User: A phenylalanine on a strand marks this site on the nonstructural protein of Dulem virus 169, and a 71-residue minibinder is modelled against it.

Target: MKKFLYVSFDSCAGMYSFFGEFVNDAVATRHFNSLVKDTPVPSDFCLYRTGSYLTETGVIDAEHDVVFICRGEKVM

Starting binder: SKIKELLDVQNNGPLEDKEDQIFLAKNLIRNVKGGFYKELSKKVQDFVKDEMGLSEEELVKELEKYIKELS

How are variants judged?

Model: All structures and binding changes are computed predictions, not measurements. Each variant is compared with the parent sequence, the best design so far.

User: Does N11S leave binding intact?

Model: Yes, and predicted binding improves, so it is kept. In the binder's first helix, Asn11 hydrogen-bonds to the backbone of target Asp25, whereas Ser11 only grazes the target. Binder Gln10 also loses its bond to Asp25, so the contacts don't explain the gain.

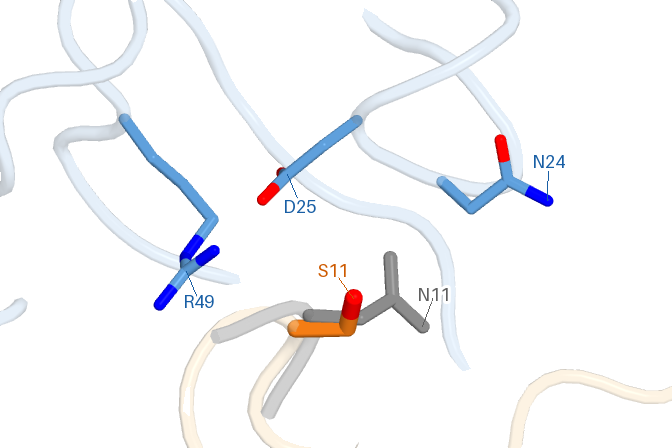
N11S near target Asn24, Asp25 and Arg49, with the old side chain gray, the new orange and target residues blue. The close-ups each come from a single predicted structure, whose polar contacts are dashed; the text counts only contacts that most of the models share.

User: Consider L15I/F36M. Does it raise, lower or preserve binding?

Model: It raises predicted binding, and both loop substitutions carry forward. Ile15 rests against target Asn24 as leucine does, while Met36 keeps target Phe68 but leaves Arg71. Binder Gln10 gains a hydrogen bond to Phe68's backbone, and binder Arg30 loses one to Arg71's. Neither substitution can be credited alone.

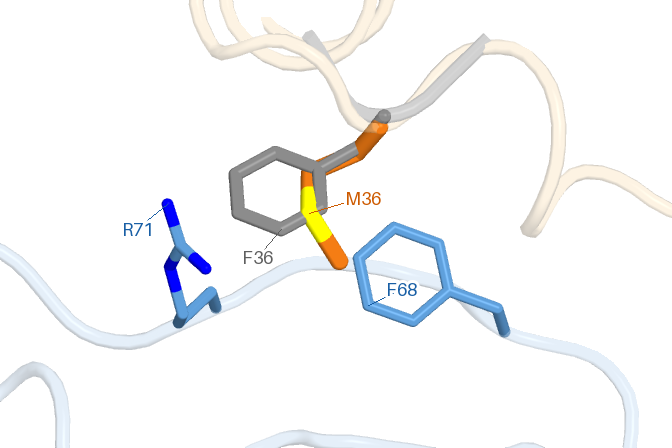
F36M beside target Phe68 and Arg71.

User: What happens to affinity with S11D/R30Y/E39A?

Model: Predicted affinity falls sharply, and the binder cannot be placed reliably. Possible causes are losing binder Arg30's salt bridge to target Glu73, trimming binder Glu39 away from target Phe68, or adding an acid near target Asp25.

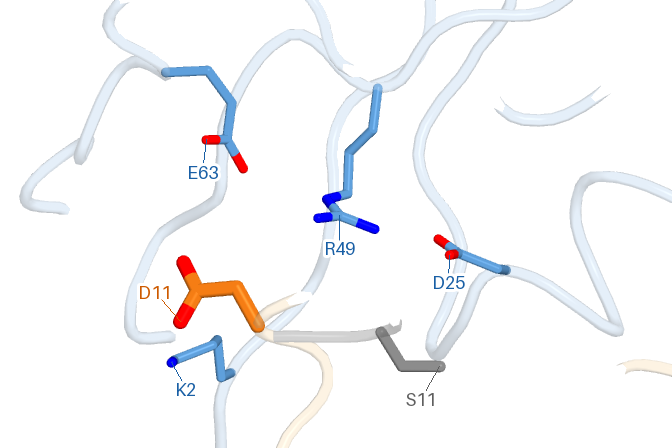
S11D overlaid on the parent's pose, near target Lys2, Asp25, Arg49 and Glu63.

User: Does Q10I/D20E/M36K weaken binding?

Model: Yes, greatly in the prediction, which leaves the docking uncertain. The parent's Gln10 and Met36 both engage target Phe68, and its Asp20 pairs with target Arg30, so any of these substitutions could be responsible.

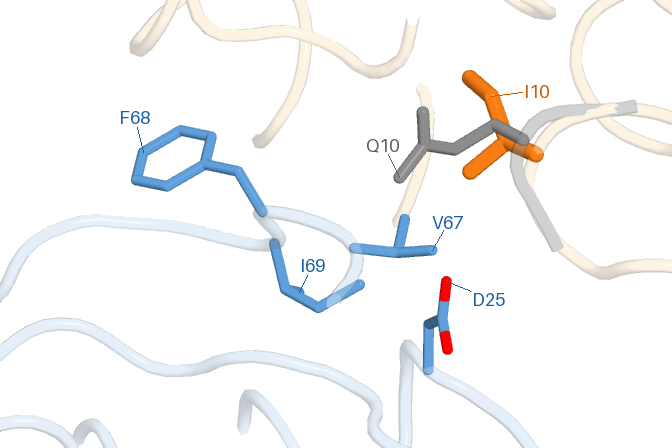
Q10I overlaid on the parent's pose, near target Asp25, Val67, Phe68 and Ile69.

User: Does S41N leave binding intact?

Model: No, it impairs modelled binding. The binder's loop residue Ser41 only brushes target Val67, while Asn41 packs against it. Binder Arg30 regains its bond to target Arg71, but binder Gln10 loses its bond to target Phe68, which may matter more.

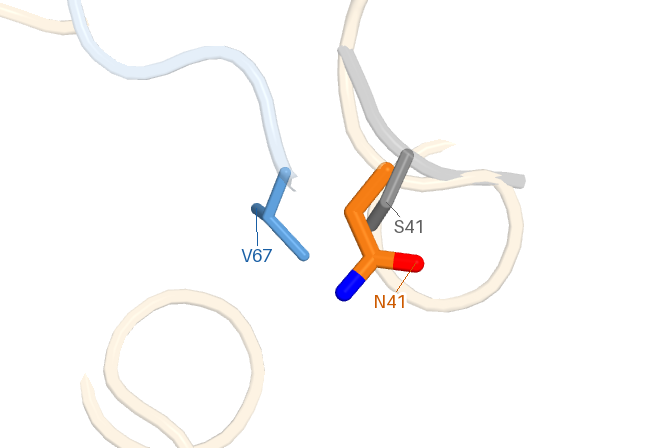
S41N beside target Val67.

User: Does N31F raise, lower or preserve binding?

Model: It lowers predicted binding steeply, with no dependable arrangement of the complex. Asn31, in the binder's second helix, lies against target Phe68 and hydrogen-bonds to the backbone of target Ile69. A phenyl ring cannot make that bond and may be too bulky here.

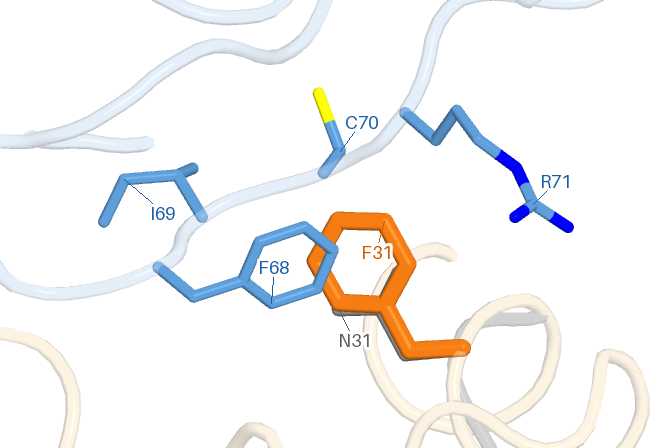
N31F overlaid on the parent's pose, near target Phe68, Ile69, Cys70 and Arg71.

User: What happens to affinity with Q10I alone?

Model: Computed affinity drops a long way. Binder Ile10 keeps the main-chain bond to target Arg49, but has no amide to reach the backbone of target Phe68. That side-chain bond probably helps anchor the first helix.

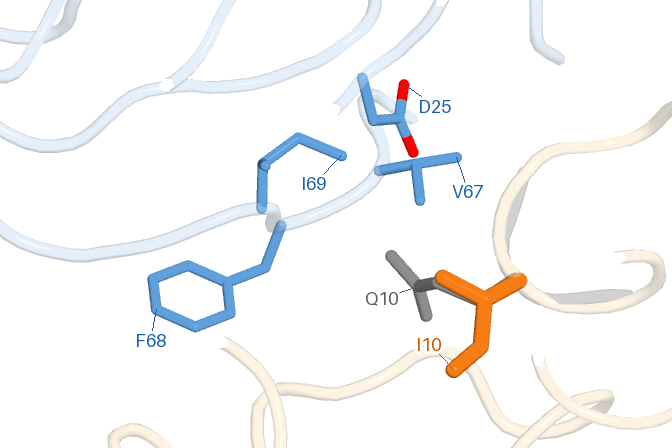
Q10I near target Asp25, Val67, Phe68 and Ile69.

User: Does Q10H weaken binding?

Model: Yes, the predicted loss is large, and the binder's position is unresolved. Histidine can hydrogen-bond, but its ring may lack glutamine's reach and flexibility.

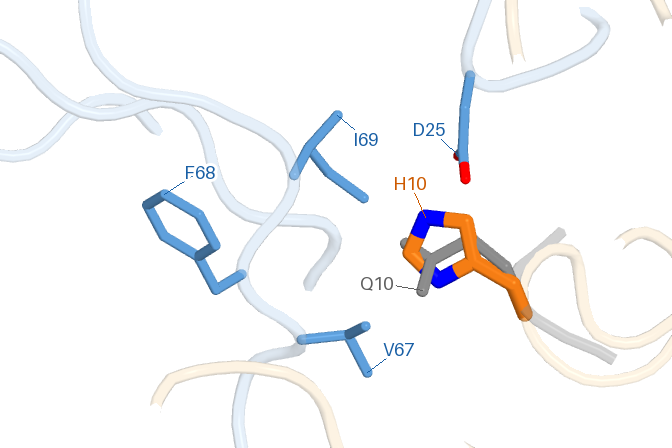
Q10H near target Asp25, Val67, Phe68 and Ile69.

User: Does N12D leave binding intact?

Model: Yes, and expected binding improves, so it joins the parent sequence. In the binder's loop, Asn12 only skims the target, whereas Asp12 makes a salt bridge and a main-chain hydrogen bond to target Lys2. These apparently outweigh repulsion from nearby target Glu63.

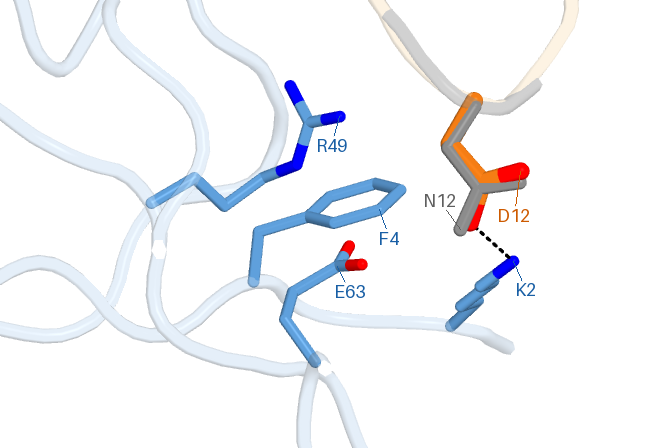
N12D among target Lys2, Phe4, Arg49 and Glu63.

User: Consider L24S. Is binding raised, lowered or preserved?

Model: Predicted binding is greatly lowered. Leu24, in the binder's second helix, packs against the target helix at Asp25 and Ala26, while small, polar serine makes no lasting contact. Binder Asp12 loses its main-chain bond to target Lys2, and binder Ile15 leaves target Asn24, suggesting that leucine helps seat their loop too.

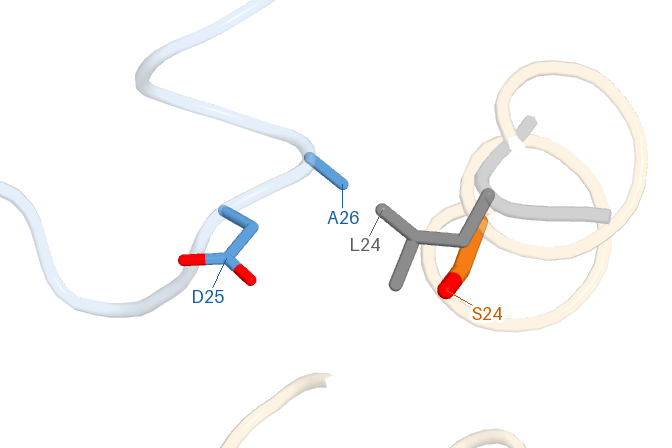
L24S beside target Asp25 and Ala26.

User: What happens to affinity when E39D is introduced?

Model: Modelled affinity holds about steady, and the parent sequence keeps Glu39. Either acid in this binder loop lies against target Phe68, so the extra length seems unimportant.

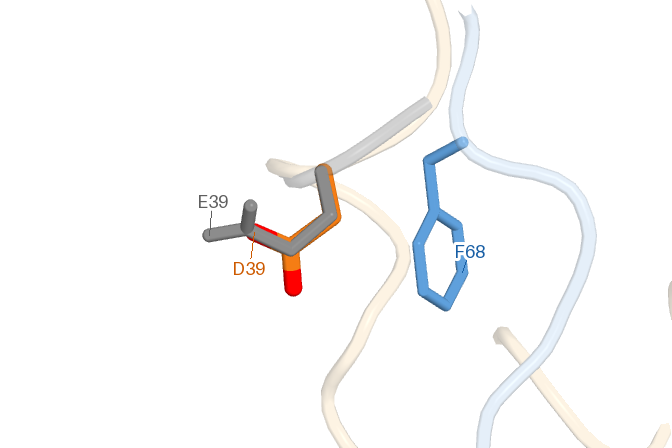
E39D beside target Phe68.

User: Does E19L/M36F weaken binding?

Model: Yes, it is predicted to. Binder Glu19, in the second helix, lightly touches target Arg30, while Leu19 has no stable contact. Binder Phe36 adds target Arg71 to its contact with Phe68. Lost charge attraction or a poorer fit of the rigid ring could be the cause.

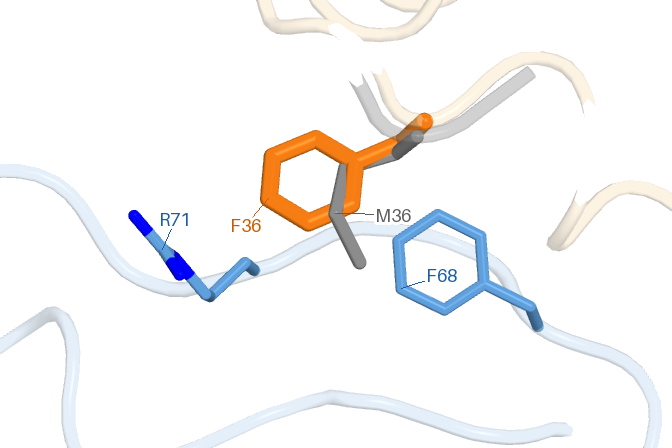
M36F beside target Phe68 and Arg71.

User: Does D20N/L40E leave binding intact?

Model: No, it severely impairs predicted binding. In the binder's second helix, Asn20 still touches target Ala26, but loses the bond to target Asn24 and trades the salt bridge with target Arg30 for a hydrogen bond. Binder loop position 40 hardly meets target Phe68 either way. The missing charge is a plausible cause, though Glu40 may contribute.

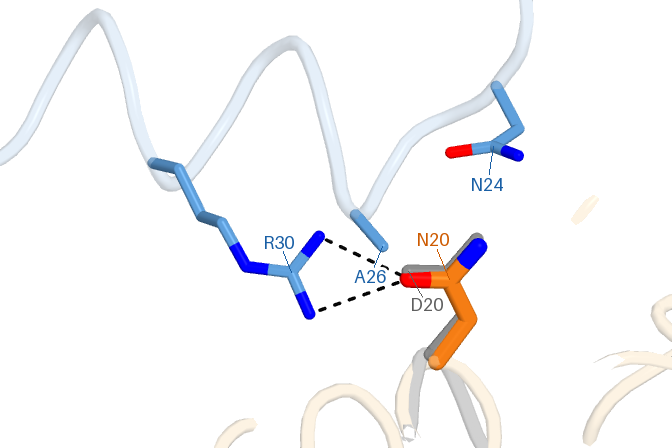
D20N near target Asn24, Ala26 and Arg30.

User: Consider Q10H/D12E/R30L. Does it raise, lower or preserve binding?

Model: It lowers computed binding sharply. Binder His10 lacks the bond to target Phe68, and binder Glu12 switches its salt bridge from target Lys2 to Arg49. Binder Leu30 gives up target Glu73 to lean on Met76. Q10H is very damaging alone, so the others' effects are unclear.

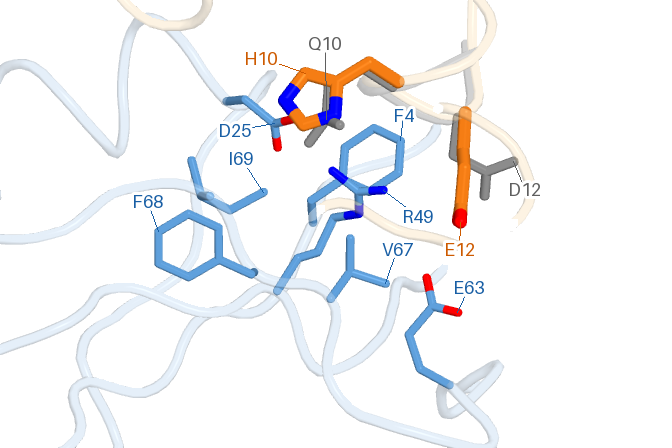
D12E and Q10H near target Phe4, Arg49, Glu63 and Phe68.

User: What happens to affinity with Q10K/I15Q/R30H?

Model: Predicted affinity falls. On the binder, Lys10 lacks the bond to target Phe68, Gln15 scarcely reaches target Asn24, and Asp12 loses its main-chain bond to target Lys2. Binder His30 touches target Glu73 and Met76, with a hydrogen bond replacing the salt bridge. These effects cannot be separated.

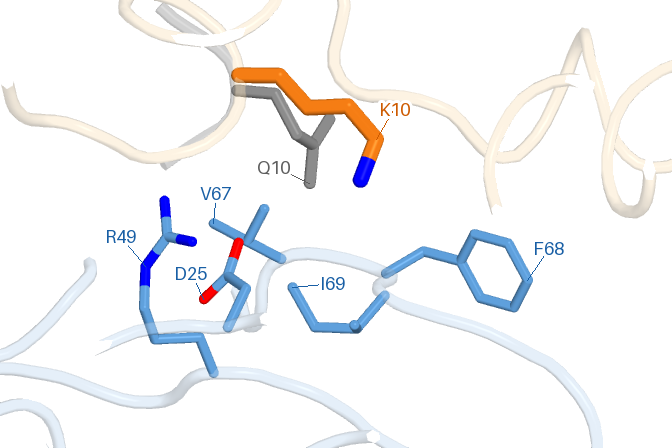
Q10K near target Asp25, Arg49, Val67, Phe68 and Ile69.

User: Does G13T/N27V/R30K weaken binding?

Model: No, it strengthens predicted binding, and all three substitutions are kept. Thr13 gives the binder's loop a contact with target Phe4 that glycine lacks. In the second helix, Lys30 preserves the salt bridge to target Glu73, while Val27 gives up a bond to target Ile69's backbone. Binder Asp12's main-chain bond also goes. The new packing may outweigh these losses, but no variant isolates it.

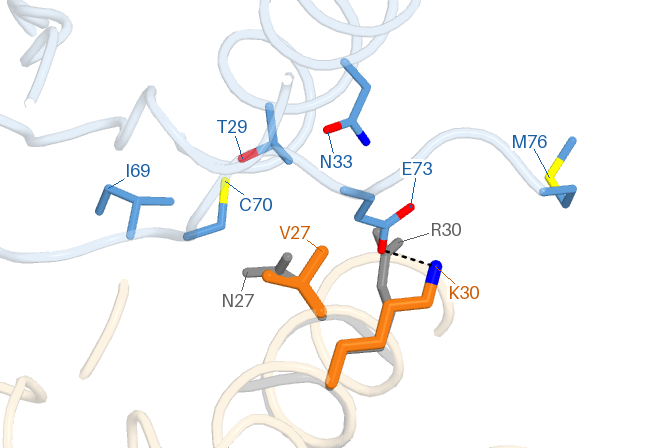
R30K and N27V near target Thr29, Ile69, Cys70 and Glu73.

User: Which design is best overall?

Model: The one carrying N11S/N12D/G13T/L15I/N27V/R30K/F36M. It has a confidently modelled interface and is predicted to bind far better than the start.

Final binder: SKIKELLDVQSDTPIEDKEDQIFLAKVLIKNVKGGMYKELSKKVQDFVKDEMGLSEEELVKELEKYIKELS

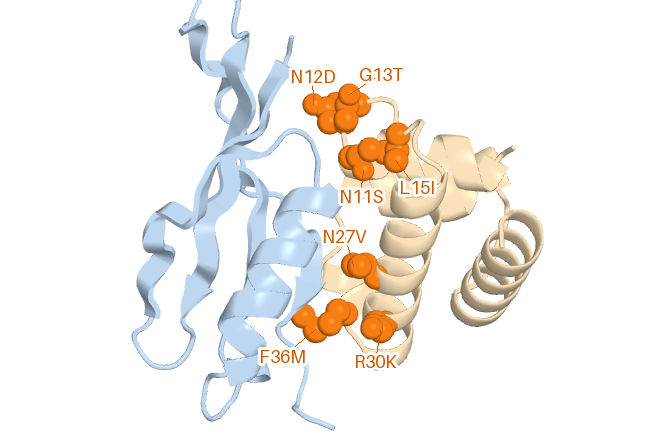
The final complex, with the target pale blue, the binder pale orange and substituted side chains as orange spheres.

User: What does this target want from a binder?

Model: The predictions favor amides at binder Gln10 and Asn31 to bond with the target strand's backbone at Phe68 and Ile69, and hydrophobic binder Leu24 against the target helix. They also favor aspartate at binder position 12, facing target Lys2. Single substitutions support each of these.

Combined substitutions suggest, less firmly, aspartate at binder position 20 for target Arg30 and a positive residue at binder position 30 for target Glu73. The best model also packs binder Thr13 against target Phe4, binder Ile15 against target Asn24, binder Phe23 along the target helix, and binder Met36 and Glu39 around target Phe68.

On the binder, the predictions prefer serine to asparagine at 11 and 41. They argue against replacing Gln10, putting a bulky ring at 31, shrinking Leu24 to serine, or neutralizing the salt bridges.